What are the target and the starting design, and how do the two fit together? The target is the LPS-assembly lipoprotein from Rhodobacterales, and the stretch used here may be only one domain of it. Proteins of this family help carry lipopolysaccharide to the bacterial outer membrane. Every structure and every outcome described here is a computed prediction, and none is a measurement.

Target sequence: MSLSKSSLARRNVLKSLAGIGLAGLAACGFSPAYAPGGAASRLHGRTLLPDPNSEESYLLIRELEQRLGRAGSVDYALELTLRISESRLAVNAANDTTRFRVSGDLDYKLRDASGALLTEGQVTNFTGYSATGSTVATQAAGRAARARIVTMLADLLMSRLIAELPAPATAET

Starting binder: SLREQLRAYMRALDELERIMAELRRLIAELEAAGEDPEEVEELKELLAMVRGIWEAVRPQYIPVFAEIAREYAHQ

Predicted complex (target, then binder):
Amino acid sequence: MSLSKSSLARRNVLKSLAGIGLAGLAACGFSPAYAPGGAASRLHGRTLLPDPNSEESYLLIRELEQRLGRAGSVDYALELTLRISESRLAVNAANDTTRFRVSGDLDYKLRDASGALLTEGQVTNFTGYSATGSTVATQAAGRAARARIVTMLADLLMSRLIAELPAPATAET
Amino acid sequence: SLREQLRAYMRALDELERIMAELRRLIAELEAAGEDPEEVEELKELLAMVRGIWEAVRPQYIPVFAEIAREYAHQ
């Protein structure tokens, strides 16, 4: 009997939230994001970015600094987890790989000075590159594809943060 | 460093909040199914313990964040 409850518990962890744990967030706050001084303005120059821990995370942090500015003051802290993988997409009759798929997953959390979680989520994307050239050309194409996926994830993250940032706590609805 | 302390507190908050969300979901699922009230009570006790830890971590985060913010204001 206890085993079925453990199995139910694991299944339910993988499913959805009831939404009650977000009581500290202002769900109606997205209208100010479209105005001058909205969500993009509140984040720009005020968001502490994490230190990079890999070549790709270094590229990601650089891309995000271009969009968010270097922090001149700190009102927000952003936590990021980047995962990039490659897989064979196509092979020829000789079993040589002719294309690779590059997939990227970026988890994010944004907190304010009080430690309140303002938004969190994951953005994902993929791209590909050709492996039909020389070894050097294939390596260069692979690096370019990894840079492209980082740029794509940075753009998606910016769109998500702008859309999801709650209205300021001191502002009226 | 202060940044490393902030990151550690952020990771602790992340983990505690994830655990609390999982426990709340499980409790809600079991209550909706009308299953084992004894197990539900045990899970509620665990949730209260994890919430207590979460409430202890946030006061430690706040001054570290504030010190980092002050450093940036004085650059």

The binder is a 75-residue minibinder that presents two helices to the target. In the modelled complex, helix 1 lies over strand residues. Met10 of the binder packs against Ala77 and Glu79 of the target, Leu13 against Arg111, and Asp14 and Glu17 form salt bridges there, Asp14 with Lys109 and Arg111 and Glu17 with Arg111. Helix 2 covers the neighboring loops. Its Tyr61 rests on Ala113, Ser114 and Gly115, its Phe65 fills a patch from Val74 to Ala77 plus Asp112 and Ala113, and its Tyr72 covers Leu48, Ala71 and Val74. Arg7 and Arg58 add hydrogen bonds to the target's backbone.

Each mutant below is built on the best design so far, called the template, and is compared with it.

## R51E

What happens when Arg51, on helix 2, becomes a glutamate?

The R51E mutant underperforms the template in silico by a wide margin, so the template stays as it is. Arg51 has no steady contact with the target, and with Glu51 the model no longer settles on a trustworthy complex. The swap reverses a charge, but the contacts don't explain why that costs so much.

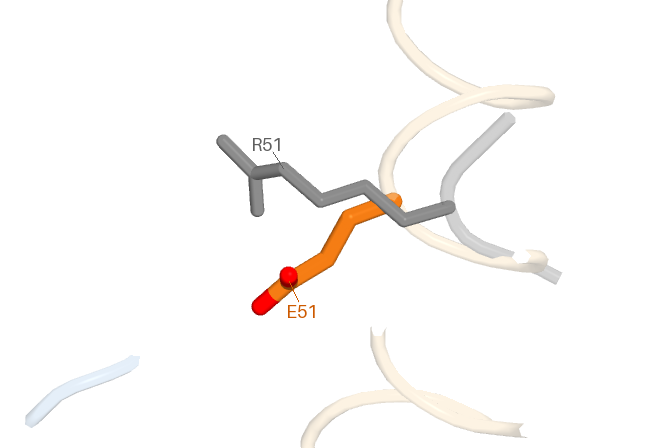
R51E, with the old side chain in gray and the new one in orange, laid onto the earlier pose; target residues are drawn in blue in these close-ups, but none is near enough to appear here. These views use one predicted model apiece and draw its polar contacts as dashes; the text goes by what most predictions agree on, which may be fewer bonds.

## E17L

Can Glu17, on helix 1, be traded for a greasy leucine?

This swap is computed to be strongly unfavorable, and the template is unchanged. Glu17 forms a salt bridge with the target's Arg111. Leucine is similar in size but has no charge, so it cannot keep that bond, and the predicted complex loses its definition. The likely reason is that Arg111 is left without its partner. Asp14, which also pairs with Arg111 in the template, evidently does not make up for it.

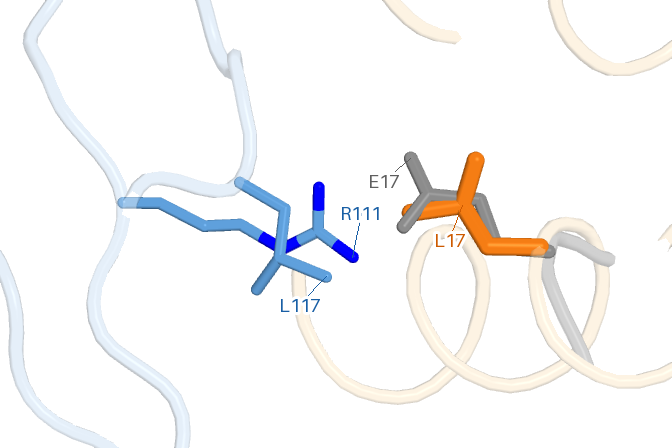
E17L laid onto the earlier pose, with target residues Arg111 and Leu117.

## I53L

Does it matter whether position 53, on helix 2, holds isoleucine or its isomer leucine?

It does: the I53L mutant outperforms the template in silico and becomes the new template. Neither side chain touches the target steadily. The one new contact is elsewhere, where the binder's Arg3 now makes a hydrogen bond to the backbone of the target's Leu49. That bond may contribute to the gain, but the contacts don't show how residue 53 would bring it about.

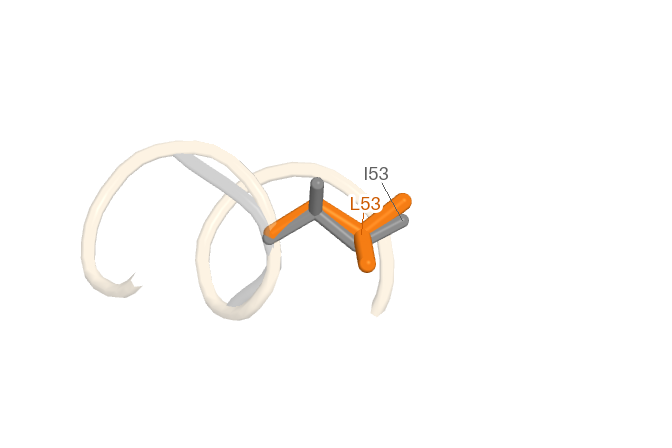
I53L, with the old binder laid onto the new pose; no target residue is close enough to be drawn.

## E15D and F65T

What if Glu15 on helix 1 is shortened to aspartate while Phe65 on helix 2 becomes threonine?

The pair is expected to hurt badly, and the template stays. Glu15 only grazes the target's Ser16, whereas Phe65 packs against Val74, Asp75, Tyr76, Asp112 and Ala113. With both swaps in place, no reliable pose emerges. Threonine is much smaller than phenylalanine and not aromatic, so a loss of packing is the likelier cause, though the two swaps are not separated.

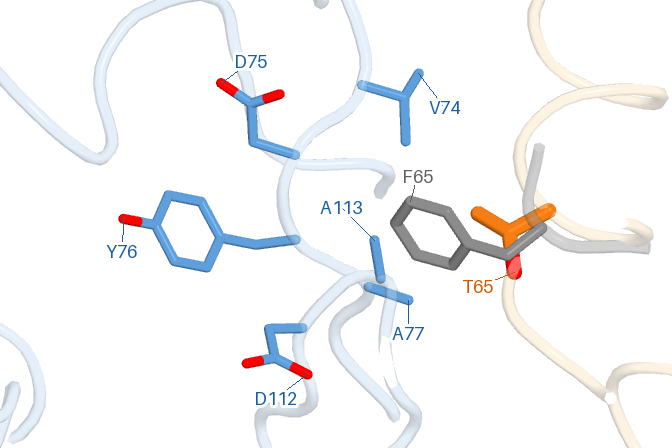
F65T laid onto the earlier pose, with target residues Val74, Asp75, Tyr76, Ala77, Asp112 and Ala113.

## E17S and M20A

How does helix 1 fare with a small serine at 17 and an alanine in place of Met20?

The double mutant is expected to be a much weaker binder, and it is not carried forward. Glu17 again gives up its salt bridge with the target's Arg111, while Met20 had no steady contact to lose. The model finds no dependable way to dock the result. Serine is polar but uncharged, so the missing charge is a plausible reason, with some share for M20A left open.

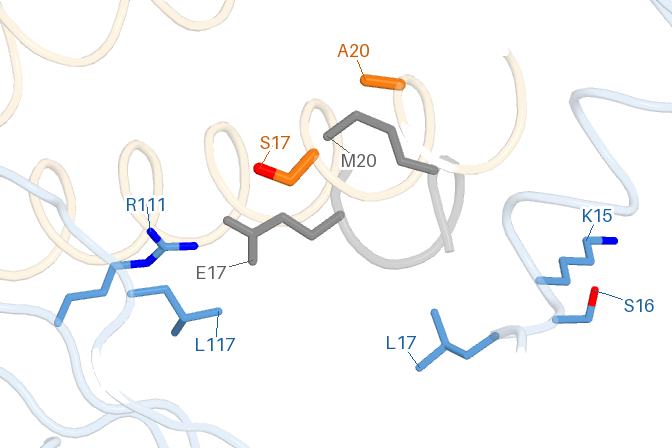
E17S and M20A, with target residues Lys15, Ser16, Leu17, Arg111 and Leu117.

## V50F and Y72V

Can helix 2 take a bulkier Phe50 together with a slimmer Val72?

The modelled interaction gets far weaker, and the template holds its place. Val50 makes no steady contact with the target. Tyr72 does, covering Leu48, Ala71 and Val74, and the mutant has no convincing pose in which to keep that cover. Valine is smaller and lacks the aromatic ring, which may be what hurts, but V50F could also be at fault.

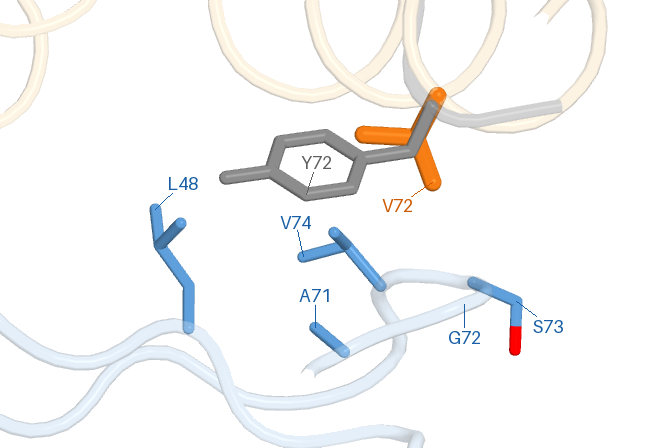
Y72V laid onto the earlier pose, with target residues Leu48, Ala71, Gly72, Ser73 and Val74.

## L13N and E22K

What do a polar Asn13 and a positively charged Lys22 do to helix 1?

Together they are computed to be heavily unfavorable, so neither is kept. Leu13 packs against the target's Arg111, while Glu22 has no steady contact. The predicted docking falls apart in the mutant. Asparagine is close to leucine in size but polar, so it probably gives up greasy packing at this spot. The reversed charge at 22 cannot be ruled out as a cause.

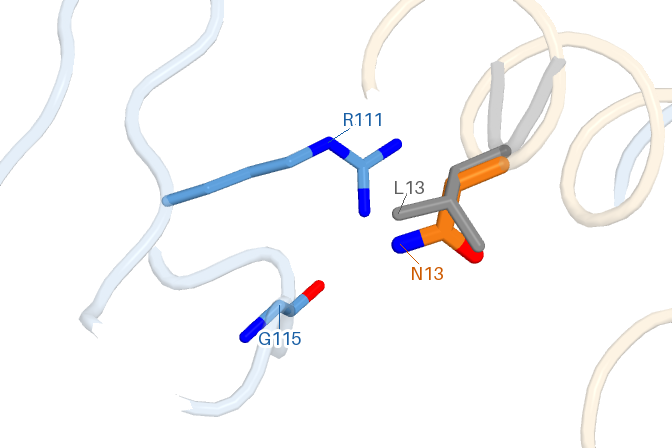
L13N laid onto the earlier pose, with target residues Arg111 and Gly115.

## R18W and R51F

Would large aromatic side chains serve better than arginine at position 18 on helix 1 and position 51 on helix 2?

This mutant underperforms the template in silico, clearly though not drastically, and the template remains. Trp18 only brushes the target's Ser16, just as Arg18 did, and Phe51 finds no steady partner. Arg7 of the binder does gain a salt bridge with the target's Asp51, yet that does not rescue the prediction. The contacts leave the loss unexplained.

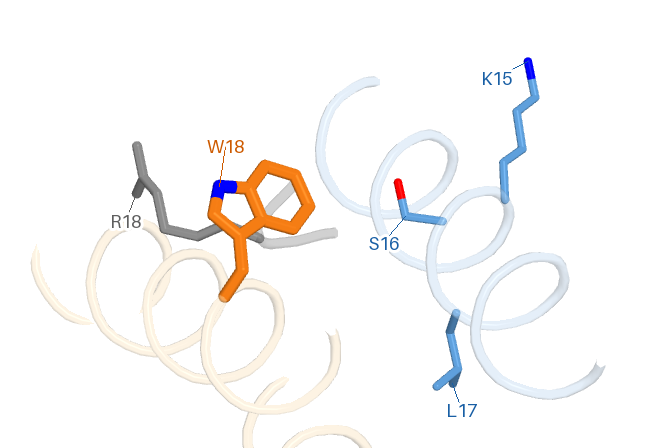
R18W, with target residues Lys15, Ser16 and Leu17.

## I62Y and Y72F

What if helix 2 gains a hydroxyl-bearing ring at 62 and loses a hydroxyl at 72?

The combination is expected to be a far weaker binder, and the template stands. Ile62 packs against the target's Ser114, and Tyr72 against Leu48, Ala71 and Val74. Neither arrangement survives in a pose worth trusting. Y72F keeps the aromatic ring and removes only a polar group, while I62Y adds considerable bulk beside Ser114. Either could be responsible.

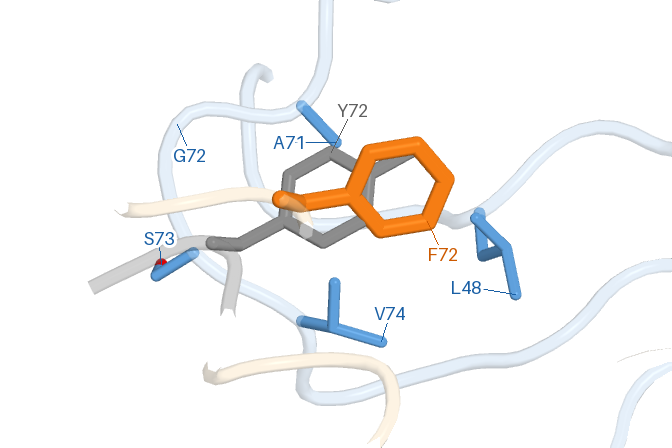
Y72F laid onto the earlier pose, with target residues Leu48, Ala71, Gly72, Ser73 and Val74.

## D14S and P63E

Can helix 1 give up the charge of Asp14 for serine while helix 2 trades Pro63 for glutamate?

Yes: the double mutant is expected to be a stronger binder and becomes the new template. Asp14 had salt bridges with the target's Lys109 and Arg111. Ser14 still packs on Lys109 and makes a hydrogen bond to Arg111. Residue 63 has no steady contact before or after. The pose shifts, so that Tyr61 now also packs on Arg111, while Glu42 loses a salt bridge with the target's Arg10 and Arg58 loses a hydrogen bond to Ser114. The added packing by Tyr61 may outweigh those losses, but the credit can't be divided between the swaps.

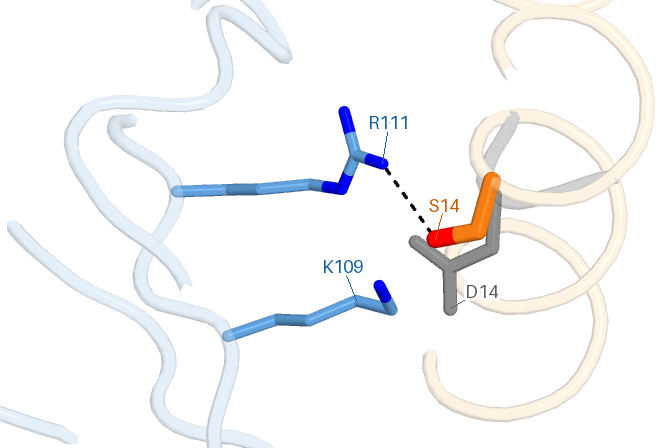
D14S, with target residues Lys109 and Arg111.

## E17M and A69L

Does methionine suit position 17 on helix 1 when Ala69 on helix 2 is enlarged to leucine?

The pair is predicted to hurt severely, and the template is kept. Glu17 bridges to the target's Arg111, and Ala69 just reaches Val74. With Met17 and Leu69, the model gives no pose to rely on. Methionine is long enough but uncharged, so losing the partner of Arg111 is again a fair inference, although the extra bulk at 69 may add to the damage.

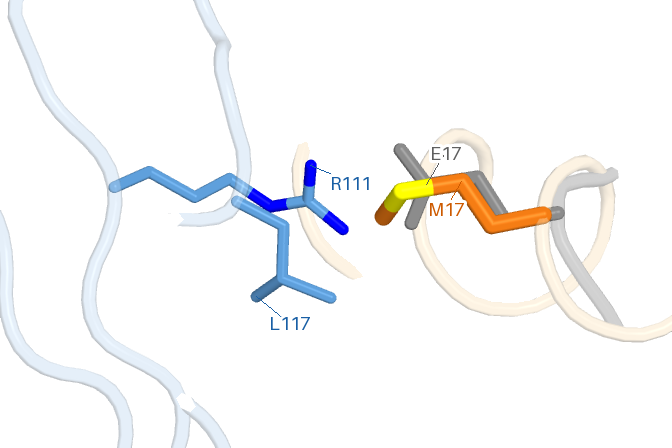
E17M laid onto the earlier pose, with target residues Arg111 and Leu117.

## A69R

Is there something to gain by putting a long, positively charged arginine at position 69 on helix 2?

The prediction hardly moves: A69R comes out level with the template, and it is not carried forward. That is notable, because the contacts look richer. Where Ala69 only skims the target's Val74, Arg69 packs on it, makes a hydrogen bond to its backbone and forms a salt bridge with Asp75. The pose also shifts, and this may cancel what the new contacts bring.

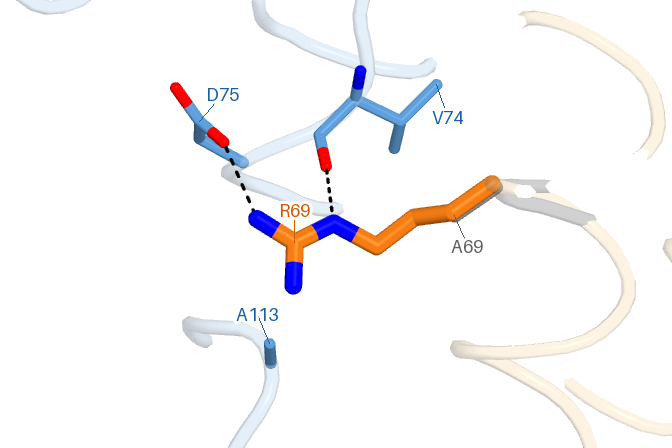
A69R, with the old binder laid onto the new pose and target residues Val74, Asp75 and Ala113.

## E17Q and F65Q

How much survives when glutamine replaces both Glu17 on helix 1 and Phe65 on helix 2?

Very little, as the mutant is computed to be deeply unfavorable and the template stays put. Glutamine nearly matches glutamate in size but carries no charge for the target's Arg111. At 65 it replaces an aromatic ring that packs on Val74, Asp75, Tyr76, Ala77, Asp112 and Ala113. No believable complex results. Both losses probably matter, but this mutant can't weigh one against the other.

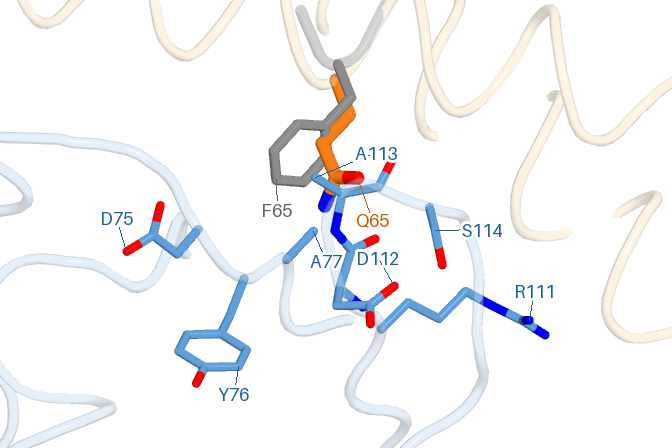
F65Q laid onto the earlier pose, with target residues Asp75, Tyr76, Ala77, Arg111, Asp112, Ala113 and Ser114.

## I62K and I68Y

Will helix 2 accept a charged lysine at 62 and a tyrosine at 68?

The modelled interaction becomes much weaker, so the template is retained. Oddly, the direct contacts look the same: Lys62 still packs on the target's Ser114, and Tyr68 on Leu48, as the isoleucines did. The pose shifts, however. Arg58 regains a hydrogen bond to Ser114, while Tyr61 loses its packing on Arg111. That lost packing may be part of the cost, and neither swap can be singled out.

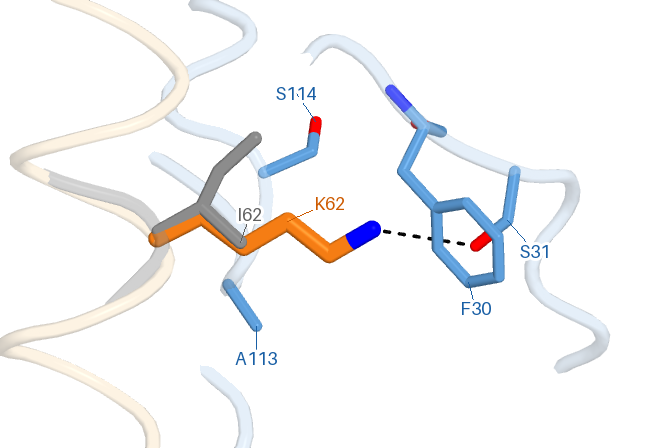
I62K, with the old binder laid onto the new pose and target residues Phe30, Ser31, Ala113 and Ser114.

## L13W and S14D

What if helix 1 takes a broad tryptophan at 13 and position 14 returns to aspartate?

The double mutant falls far below the template in silico, and it is set aside. Judged by contacts alone, it seems well supplied. Trp13 packs on the target's Arg111 and Gly115, Asp14 recovers its salt bridges with Lys109 and Arg111, and Glu17 adds one with Lys109. Leu23 and Leu46 also reach Val13. But Asp14 now sits near the target's Glu79, and repulsion between like charges may count against it. The bulk of Trp13 is an equally open suspect.

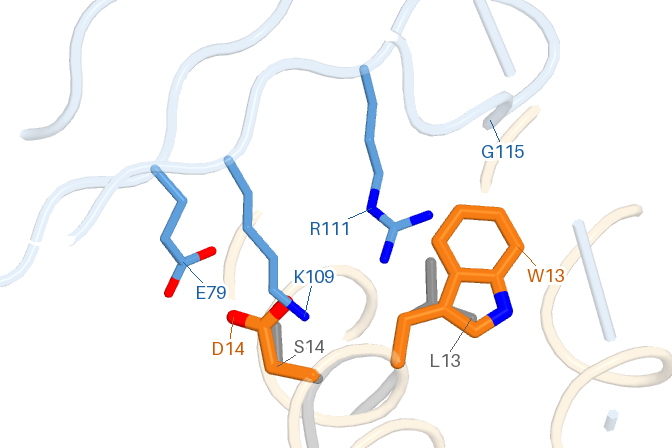
S14D and L13W, with the old binder laid onto the new pose and target residues Glu79, Lys109, Arg111 and Gly115.

## P59G and H74Q

Can two positions on helix 2 that face no target residue, Pro59 and His74, change anything as glycine and glutamine?

They can: the mutant outperforms the template in silico and takes its place. None of the four side chains involved has a steady contact with the target, so the contacts don't explain the gain, and it belongs to the pair rather than to either swap.

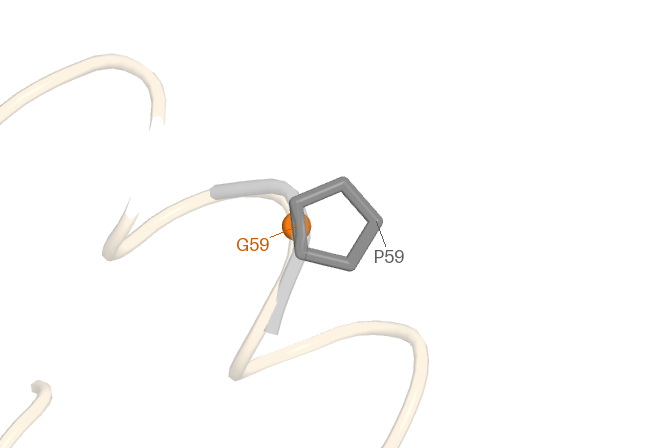
P59G, with no target residue close enough to be drawn.

## The final design

Which design comes out on top? It is this last template, which carries I53L, D14S, P63E, P59G and H74Q and is predicted to be a far stronger binder than the starting design.

Final binder: SLREQLRAYMRALSELERIMAELRRLIAELEAAGEDPEEVEELKELLAMVRGLWEAVRGQYIEVFAEIAREYAQQ

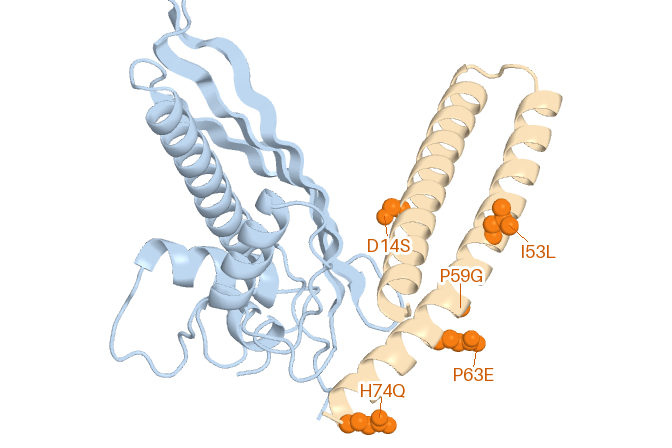
The whole final complex, with the target in pale blue, the binder in pale orange, and the side chains that differ from the start as orange spheres.

## What this target wants

What do the predictions favor in a binder for this site? Above all, a negative charge facing the target's Arg111. Glu17 supplies it, and leucine alone is enough to ruin the prediction; serine, methionine and glutamine fail too, each alongside another swap. Beside it, the predictions favor a greasy, mid-sized Leu13, since both asparagine and tryptophan do badly there, though never alone. At 14, a small polar serine appears in the better designs and aspartate in the weaker ones, but always with a second change.

On helix 2, the predictions favor aromatic rings at 65 and 72, over the Val74 to Ala77 stretch and over Leu48 and Ala71. Threonine or glutamine at 65, and valine or even phenylalanine at 72, all appear in failing pairs. Ile62, against Ser114, is best left alone, as tyrosine and lysine both come with large losses. Met10, Arg58 and Tyr61 also carry contacts, but they are never swapped, so their worth is untested.

What should be avoided? Chiefly, stripping the charge from 17 and trimming or polarizing the packing residues. Extra contacts are no guarantee either, as A69R shows. And positions away from the target still count: R51E hurts and I53L helps, each on its own, without touching it.